A nanobody against a Bacteroidota ferredoxin

The binder covers a surface of helices and loops on a ferredoxin from Bacteroidota. The helices present two aromatic rings among charged side chains, while the loops offer small and nonpolar residues. All structures and outcomes here are computed, and none has been checked by experiment.

Target sequence: MVIVTLQREKCIGCNYCAEFAPEYFRMSKKDGKSVLLKTLDKKGFYTMKTPNHEAFEPCEKAAKACPVKIISVKEI

Starting nanobody: QVQLQESGGGLVQAGGSLRLSCAASGSTSGIYSTGWYRQAPGKQRELLASIFSNGVILYADSVKDRFTISRDNAKNTVYLQINSLKPEDTAVYYCNSIELLGGYTPAKYWGQGTQVTVSS

Folding the sequences together gives this model.
Amino acid sequence: MVIVTLQREKCIGCNYCAEFAPEYFRMSKKDGKSVLLKTLDKKGFYTMKTPNHEAFEPCEKAAKACPVKIISVKEI
Amino acid sequence: QVQLQESGGGLVQAGGSLRLSCAASGSTSGIYSTGWYRQAPGKQRELLASIFSNGVILYADSVKDRFTISRDNAKNTVYLQINSLKPEDTAVYYCNSIELLGGYTPAKYWGQGTQVTVSS
């Protein structure tokens, strides 16, 4: 199980998350902040839970690249 | 202000290697990261590799094992070593640096690009 969270309200728009993990993140054209795909915004937080372990490596790269450290990734 | 200049491109036979250079000038102390991208005609620009100010290196999955990014801080230059070149590697290669102004606002700087052409 891979669990990814995004606290988008603190995103500064550097684009790395969408570049390292394009299957999971996009940059919103409306405000330039990161969006975690196929999830619902819950008070500025996004959470993805997937049994697909292929999500771990690209999402971990996105988390490592983020200058404001708003992405978390866990593999359980 | 940061200015970036790529060099090292050219025509090379398949199976060959090139080392691309990205020389930075101006006020470079605030750079958060420098990355290499490429864009073939009619295709979207794609990230290849990035090196961060703290020394972390990240590669895109598409170029794992053939490409190596490195940095010489004394020369303010970031390199991309490209090995085992294939015709599909033909593209304009760009470097990009991100500076965090005041710690919050990303300023993005692009070089003009260097052409890599791989013949069979």

Numbering runs sequentially along each chain, without an antibody scheme. The target's helices contribute Y16, E19, F20, E57, K61, K64 and A65, and its loops include I12 to N15 and C66 to V68. Each step modifies the running best, initially the starting nanobody, and is compared with it.

Step 1. Is T to S at position 105 deleterious to binding? Result: No, it is predicted to be advantageous, and it carries forward. In CDR3, threonine makes no steady target contact, whereas serine grazes the target's I12. Losing a methyl group may help the loop settle, though so light a contact explains little.

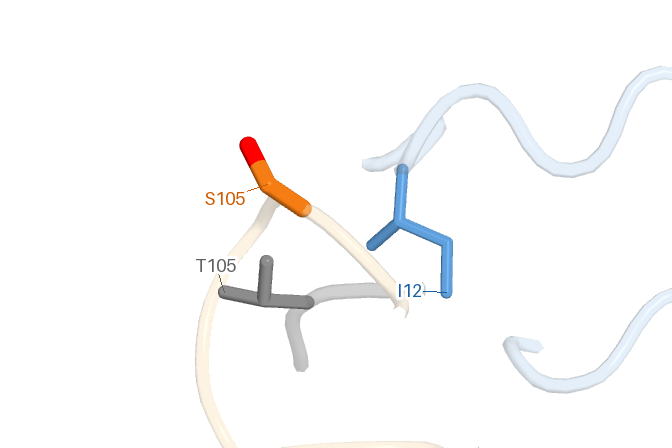
T to S at 105 near the target's I12, with the old side chain gray, the new one orange and target residues blue. The close-ups each come from a single predicted structure, whose polar contacts are dashed; only those that persist from model to model count as bonds in the text.

Step 2. Do Y to V at position 32, S to L at 50 and Y to W at 104 improve or worsen binding? Result: They worsen predicted binding greatly and are dropped. In CDR1, Y32 hydrogen-bonds to the backbone of the target's A65 and rests against P67, while binder S50 and Y104 touch the target only lightly. The variant cannot be placed reliably. Valine lacks tyrosine's reach and hydroxyl, but any of the three could be responsible.

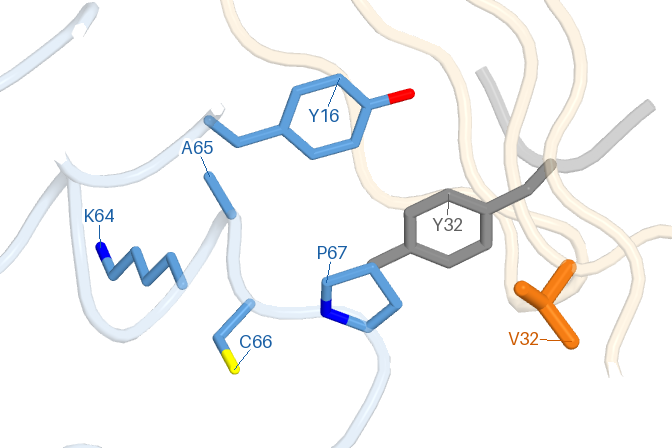
Y to V at 32, with the target's Y16, A65 and P67.

Step 3. Are S to E at position 50, Y to F at 59 and Y to A at 104 likely to improve, impair or maintain binding? Result: They are expected to impair it severely and are dropped. No dependable complex emerges. Binder Y59 bonds to the target's K61 through backbone, which phenylalanine retains. Glutamate at 50, in CDR2, may sit poorly beside the target's Y16 and F20, though its effect is not isolated.

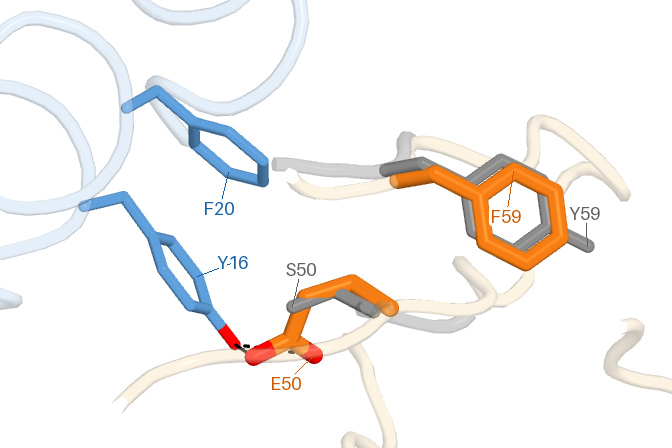
S to E at 50 and Y to F at 59, with the target's Y16 and F20.

Step 4. Is the variant with V to R at position 56 and P to L at 106 predicted to bind more strongly? Result: Yes, it appears to, and both substitutions stay. In CDR2, arginine reaches the target's K64, where valine had no steady contact. In CDR3, leucine keeps proline's nonpolar contacts with the target's I12 and C14. Binder S50 also gains packing against the target's Y16, and binder I98 against C14. The credit cannot be divided.

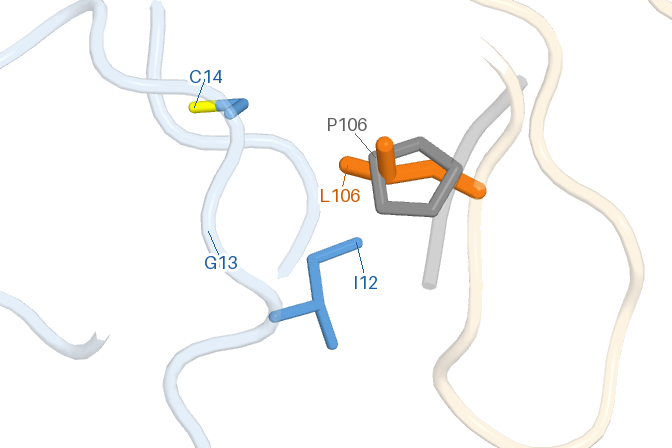
P to L at 106, with the target's I12, G13 and C14.

Step 5. Would Y to F at position 32, F to W at 52 and L to I at 58 hurt the binder's grip? Result: Yes, the predicted grip weakens sharply, and they are discarded. Binder F52 lies against the target's Y16 and A65, and binder L58 against F20, K61, K64 and A65. The variant's placement is uncertain. Losing the hydroxyl at 32 or enlarging the ring at 52 might spoil a close fit.

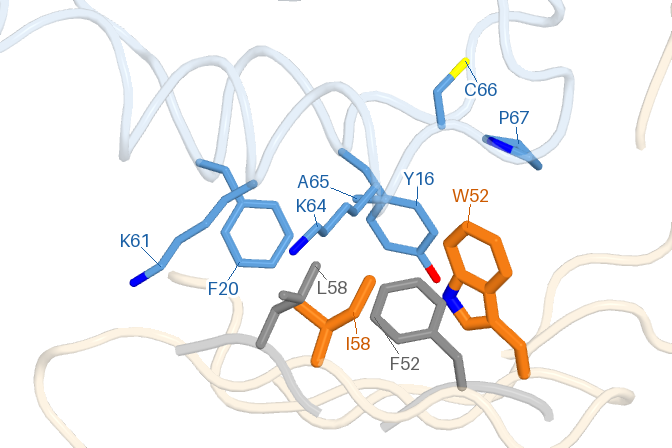
L to I at 58 and F to W at 52, with the target's Y16, F20, K61 and A65.

Step 6. Are S to G at position 33, L to I at 58 and S to T at 105 deleterious? Result: Yes, they are predicted to be, and none is kept. Glycine gives up serine's hydrogen bond to the target's Y16, and binder L47 and S50 lose their packing against that ring. Isoleucine keeps leucine's partners, while threonine undoes step 1. A looser hold on the target's Y16 plausibly contributes.

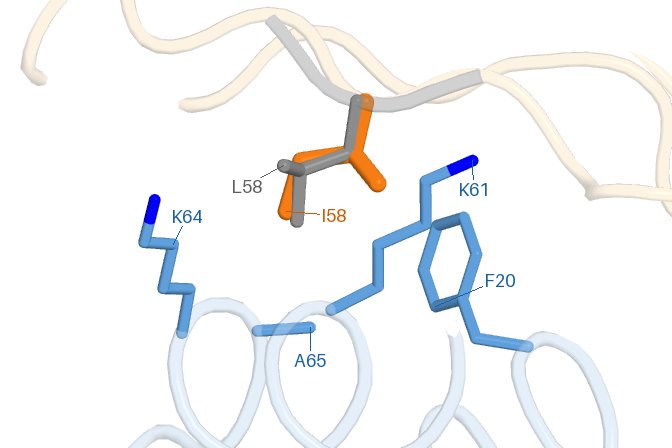
L to I at 58, with the target's F20, K61, K64 and A65.

Step 7. Does K to Q at position 108 improve or worsen binding? Result: It worsens modelled binding drastically and is dropped. In the running best, this CDR3 lysine lies along the target's C14 and hydrogen-bonds to N15 and the G13 backbone. Glutamine yields no trustworthy arrangement. Although it can donate hydrogen bonds, it is shorter and uncharged, so reach or charge probably matters.

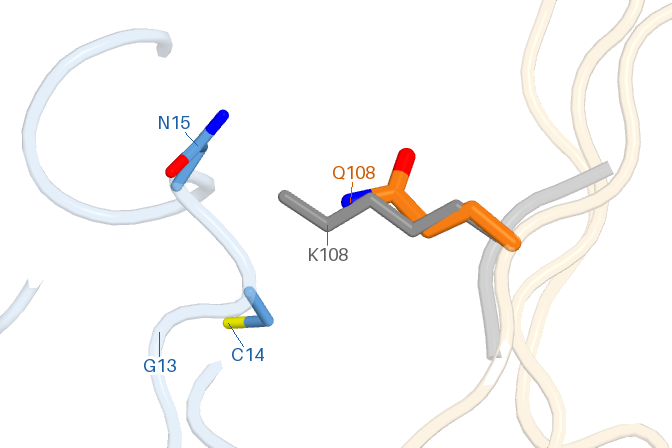
K to Q at 108, with the target's G13, C14 and N15.

Step 8. Is K to I at position 108 likely to improve, impair or maintain binding? Result: It is expected to impair it severely, so lysine stays. The complex is again uncertain. Isoleucine offers a nonpolar surface but cannot replace lysine's hydrogen bonds, suggesting that packing against the target's C14 is not enough.

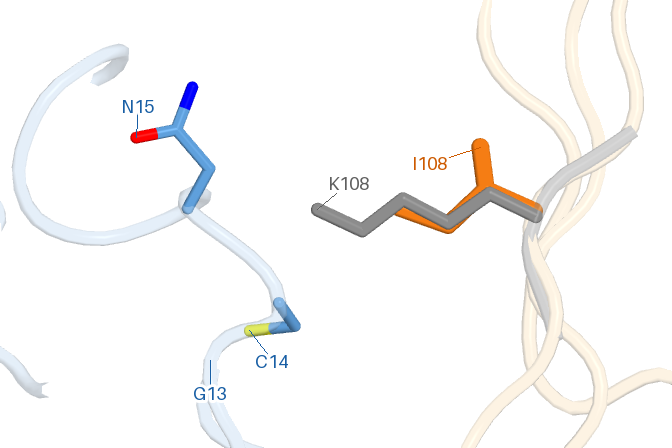
K to I at 108, with the target's G13, C14 and N15.

Step 9. Is the variant with Y to M at position 104, S to F at 105 and K to L at 108 predicted to bind more strongly? Result: No, it appears far weaker and is set aside. Binder Y104 and S105 border the target's I12, but their replacements cannot be placed reliably. Given steps 7 and 8, losing the lysine could suffice to explain this.

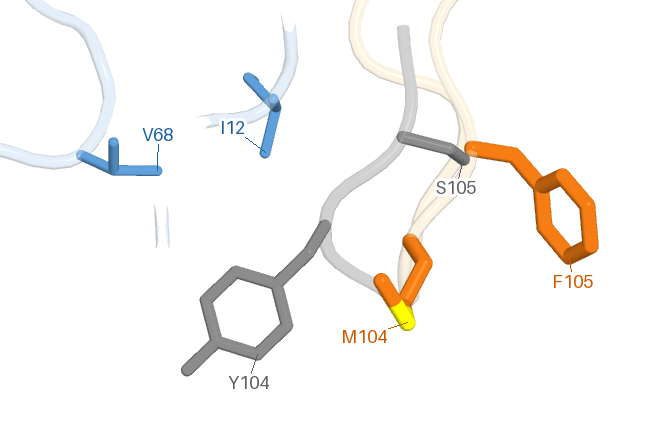
Y to M at 104 and S to F at 105, laid onto the earlier design's pose, with the target's I12 and V68.

Step 10. Would R to K at position 56 and L to G at 100 hurt the grip? Result: Yes, the predicted loss is large, and neither stays. No convincing binding mode remains. Lysine preserves the charge beside the target's K64, whereas glycine removes the CDR3 side chain covering the target's P67. That makes glycine the likelier, though unproven, cause.

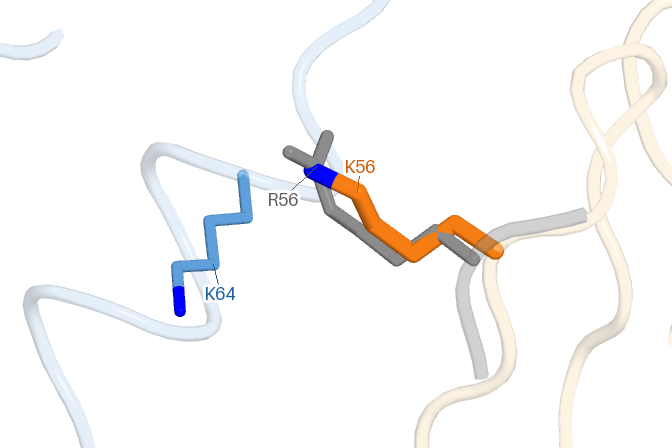
R to K at 56, with the target's K64.

Step 11. Are L to Q at position 58 and Y to K at 59 deleterious? Result: Yes, strongly so in the prediction, and both are dropped. Glutamine gains a hydrogen bond to the backbone of the target's K61 and still meets F20, but loses K64 and A65. Position 59 keeps its backbone bond. The new polar contact may be poor compensation for leucine's broad nonpolar coverage.

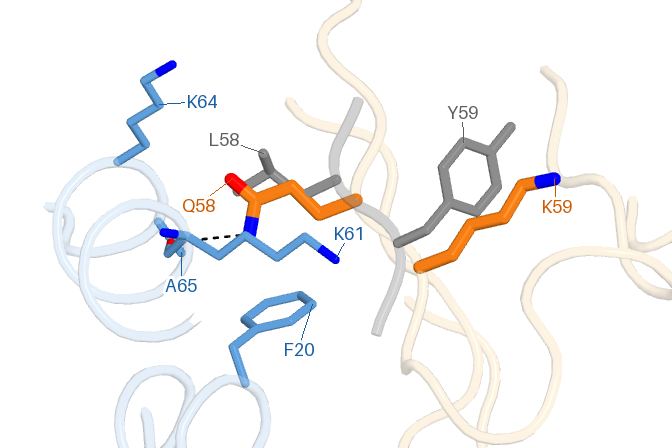
L to Q at 58 and Y to K at 59, with the target's F20, K61, K64 and A65.

Step 12. Do E to V at position 99, G to N at 102 and G to E at 103 improve or worsen binding? Result: They improve predicted binding, and all carry forward. None of these CDR3 positions has a steady target contact beforehand, and afterwards only E103 brushes the target's I12 and V68. Binder S50 gains a hydrogen bond to the target's Y16. Replacing two glycines may steady the loop, but the contacts leave the cause open.

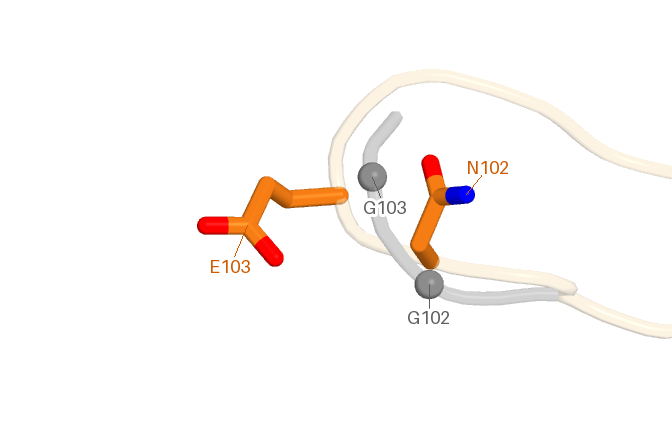
G to E at 103 and G to N at 102, with no target residue close enough to draw.

Step 13. Is R to F at position 56 likely to improve, impair or maintain binding? Result: It is expected to impair it, so arginine stays. Phenylalanine still lies against the target's K64 and removes a close pairing of positive charges. That sounds helpful, so the contacts do not explain the loss.

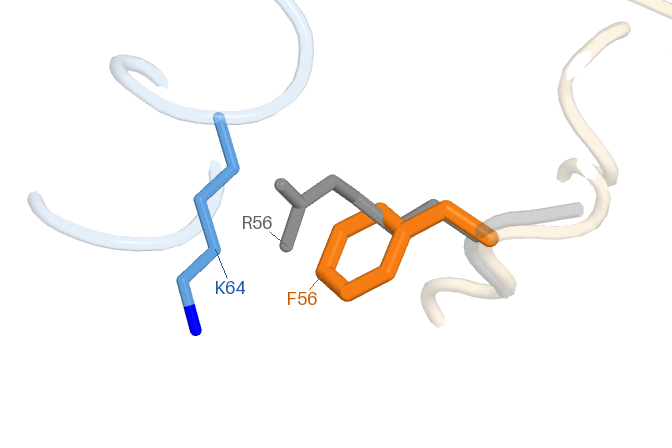
R to F at 56, with the target's K64.

Step 14. Is the variant with S to N at position 50 predicted to bind more strongly? Result: No, it appears weaker, and serine stays. Asparagine keeps the hydrogen bond to the target's Y16 and adds packing against F20. However, binder L47 loses contact with Y16, and binder R56 nears the target's like-charged K69. The larger side chain may nudge its neighbours out of place.

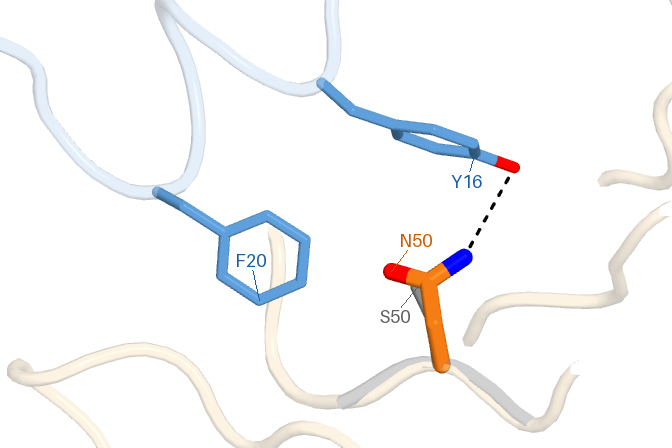
S to N at 50, with the target's Y16 and F20.

Step 15. Would S to L at position 105 hurt the grip? Result: No, predicted binding holds about steady, and the running best is unchanged. Leucine, like serine, only skims the target's I12, so its extra nonpolar surface apparently finds little to cover.

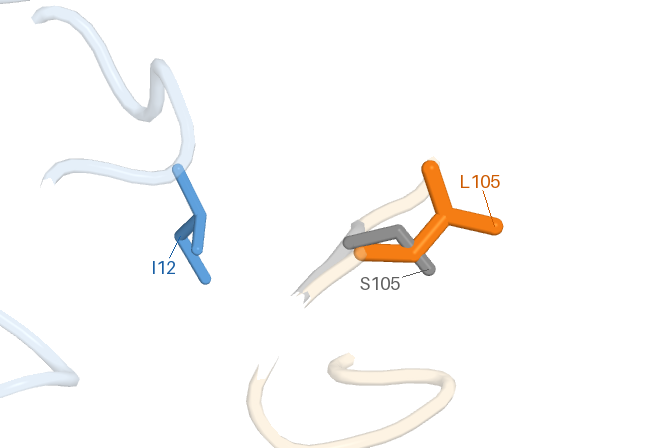
S to L at 105, with the target's I12.

Step 16. Are S to I at position 33 and F to M at 52 deleterious? Result: Yes, heavily so in the model, and both are discarded. Isoleucine touches the target's Y16 without serine's hydrogen bond, while methionine keeps A65 but loses Y16. Binder G35 gains a backbone bond to Y16, yet binder S50 loses its bond to that residue, and binder Y37 its bond to the target's E19. The fit around the ring seems disturbed.

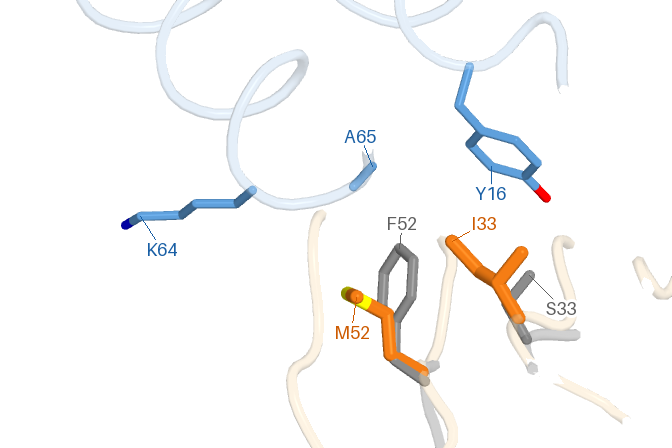
F to M at 52 and S to I at 33, with the target's Y16, K64 and A65.

Step 17. Does Y to I at position 32 improve or worsen binding? Result: It worsens predicted binding greatly, so tyrosine stays. The variant has no reliable placement. Isoleucine lacks both the hydroxyl to bond with the target's A65 backbone and the ring to cover P67. This lone substitution suggests that losing Y32 could also account for steps 2 and 5.

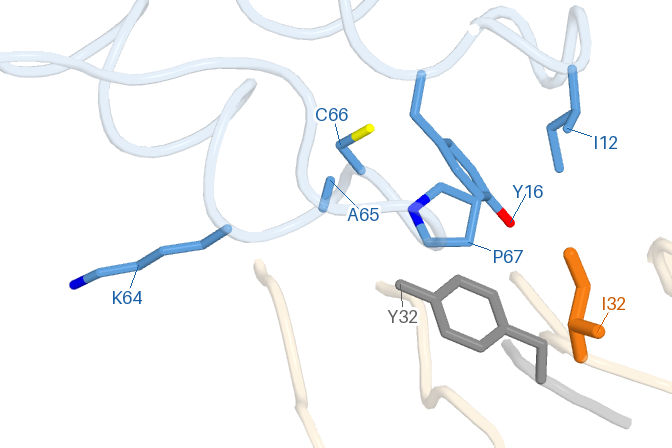
Y to I at 32, with the target's Y16, A65 and P67.

Step 18. Are R to P at position 56, Y to L at 59 and L to I at 106 likely to improve, impair or maintain binding? Result: They are expected to impair it severely and are dropped. The original residues meet the target's K64, K61, and I12 with C14, respectively, but the variant's contacts are uncertain. Proline might distort CDR2, though the substitutions cannot be separated.

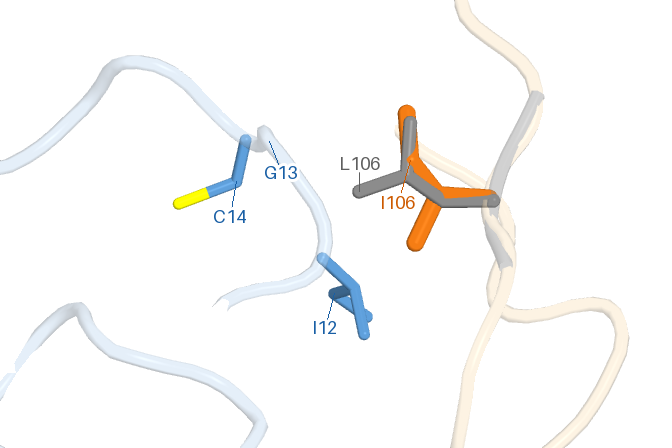
L to I at 106, laid onto the earlier design's pose, with the target's I12, G13 and C14.

The overall best comes from step 12 and includes the substitutions of steps 1 and 4. It is predicted to bind far better than the start, with a confidently modelled interface.

Final nanobody: QVQLQESGGGLVQAGGSLRLSCAASGSTSGIYSTGWYRQAPGKQRELLASIFSNGRILYADSVKDRFTISRDNAKNTVYLQINSLKPEDTAVYYCNSIVLLNEYSLAKYWGQGTQVTVSS

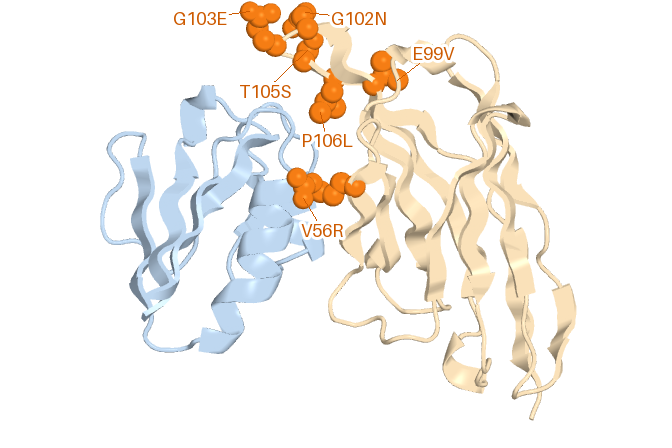
The final complex, with the target pale blue, the binder pale orange and side chains that differ from the start as orange spheres.

The predictions favor surrounding the target's Y16 with small hydroxyl side chains at binder positions 33 and 50, and nonpolar L47, F52 and I98. On the target's loops, they favor tyrosine at 32 for the A65 backbone and P67, and lysine at 108 for G13 to N15. Single substitutions support Y32, S50, R56 and K108 most directly.

With less isolated evidence, the favored binder has leucines at 58, 100 and 106, covering the target's helical face, P67, and I12 with C14, respectively. Its framework Y37 hydrogen-bonds to the target's E19, and its D61 forms a salt bridge with the target's K61, though neither is varied. The predictions argue against replacing Y32 or K108, enlarging S50, or exchanging R56 for phenylalanine, and they show no gain from a bulky nonpolar side chain at 105.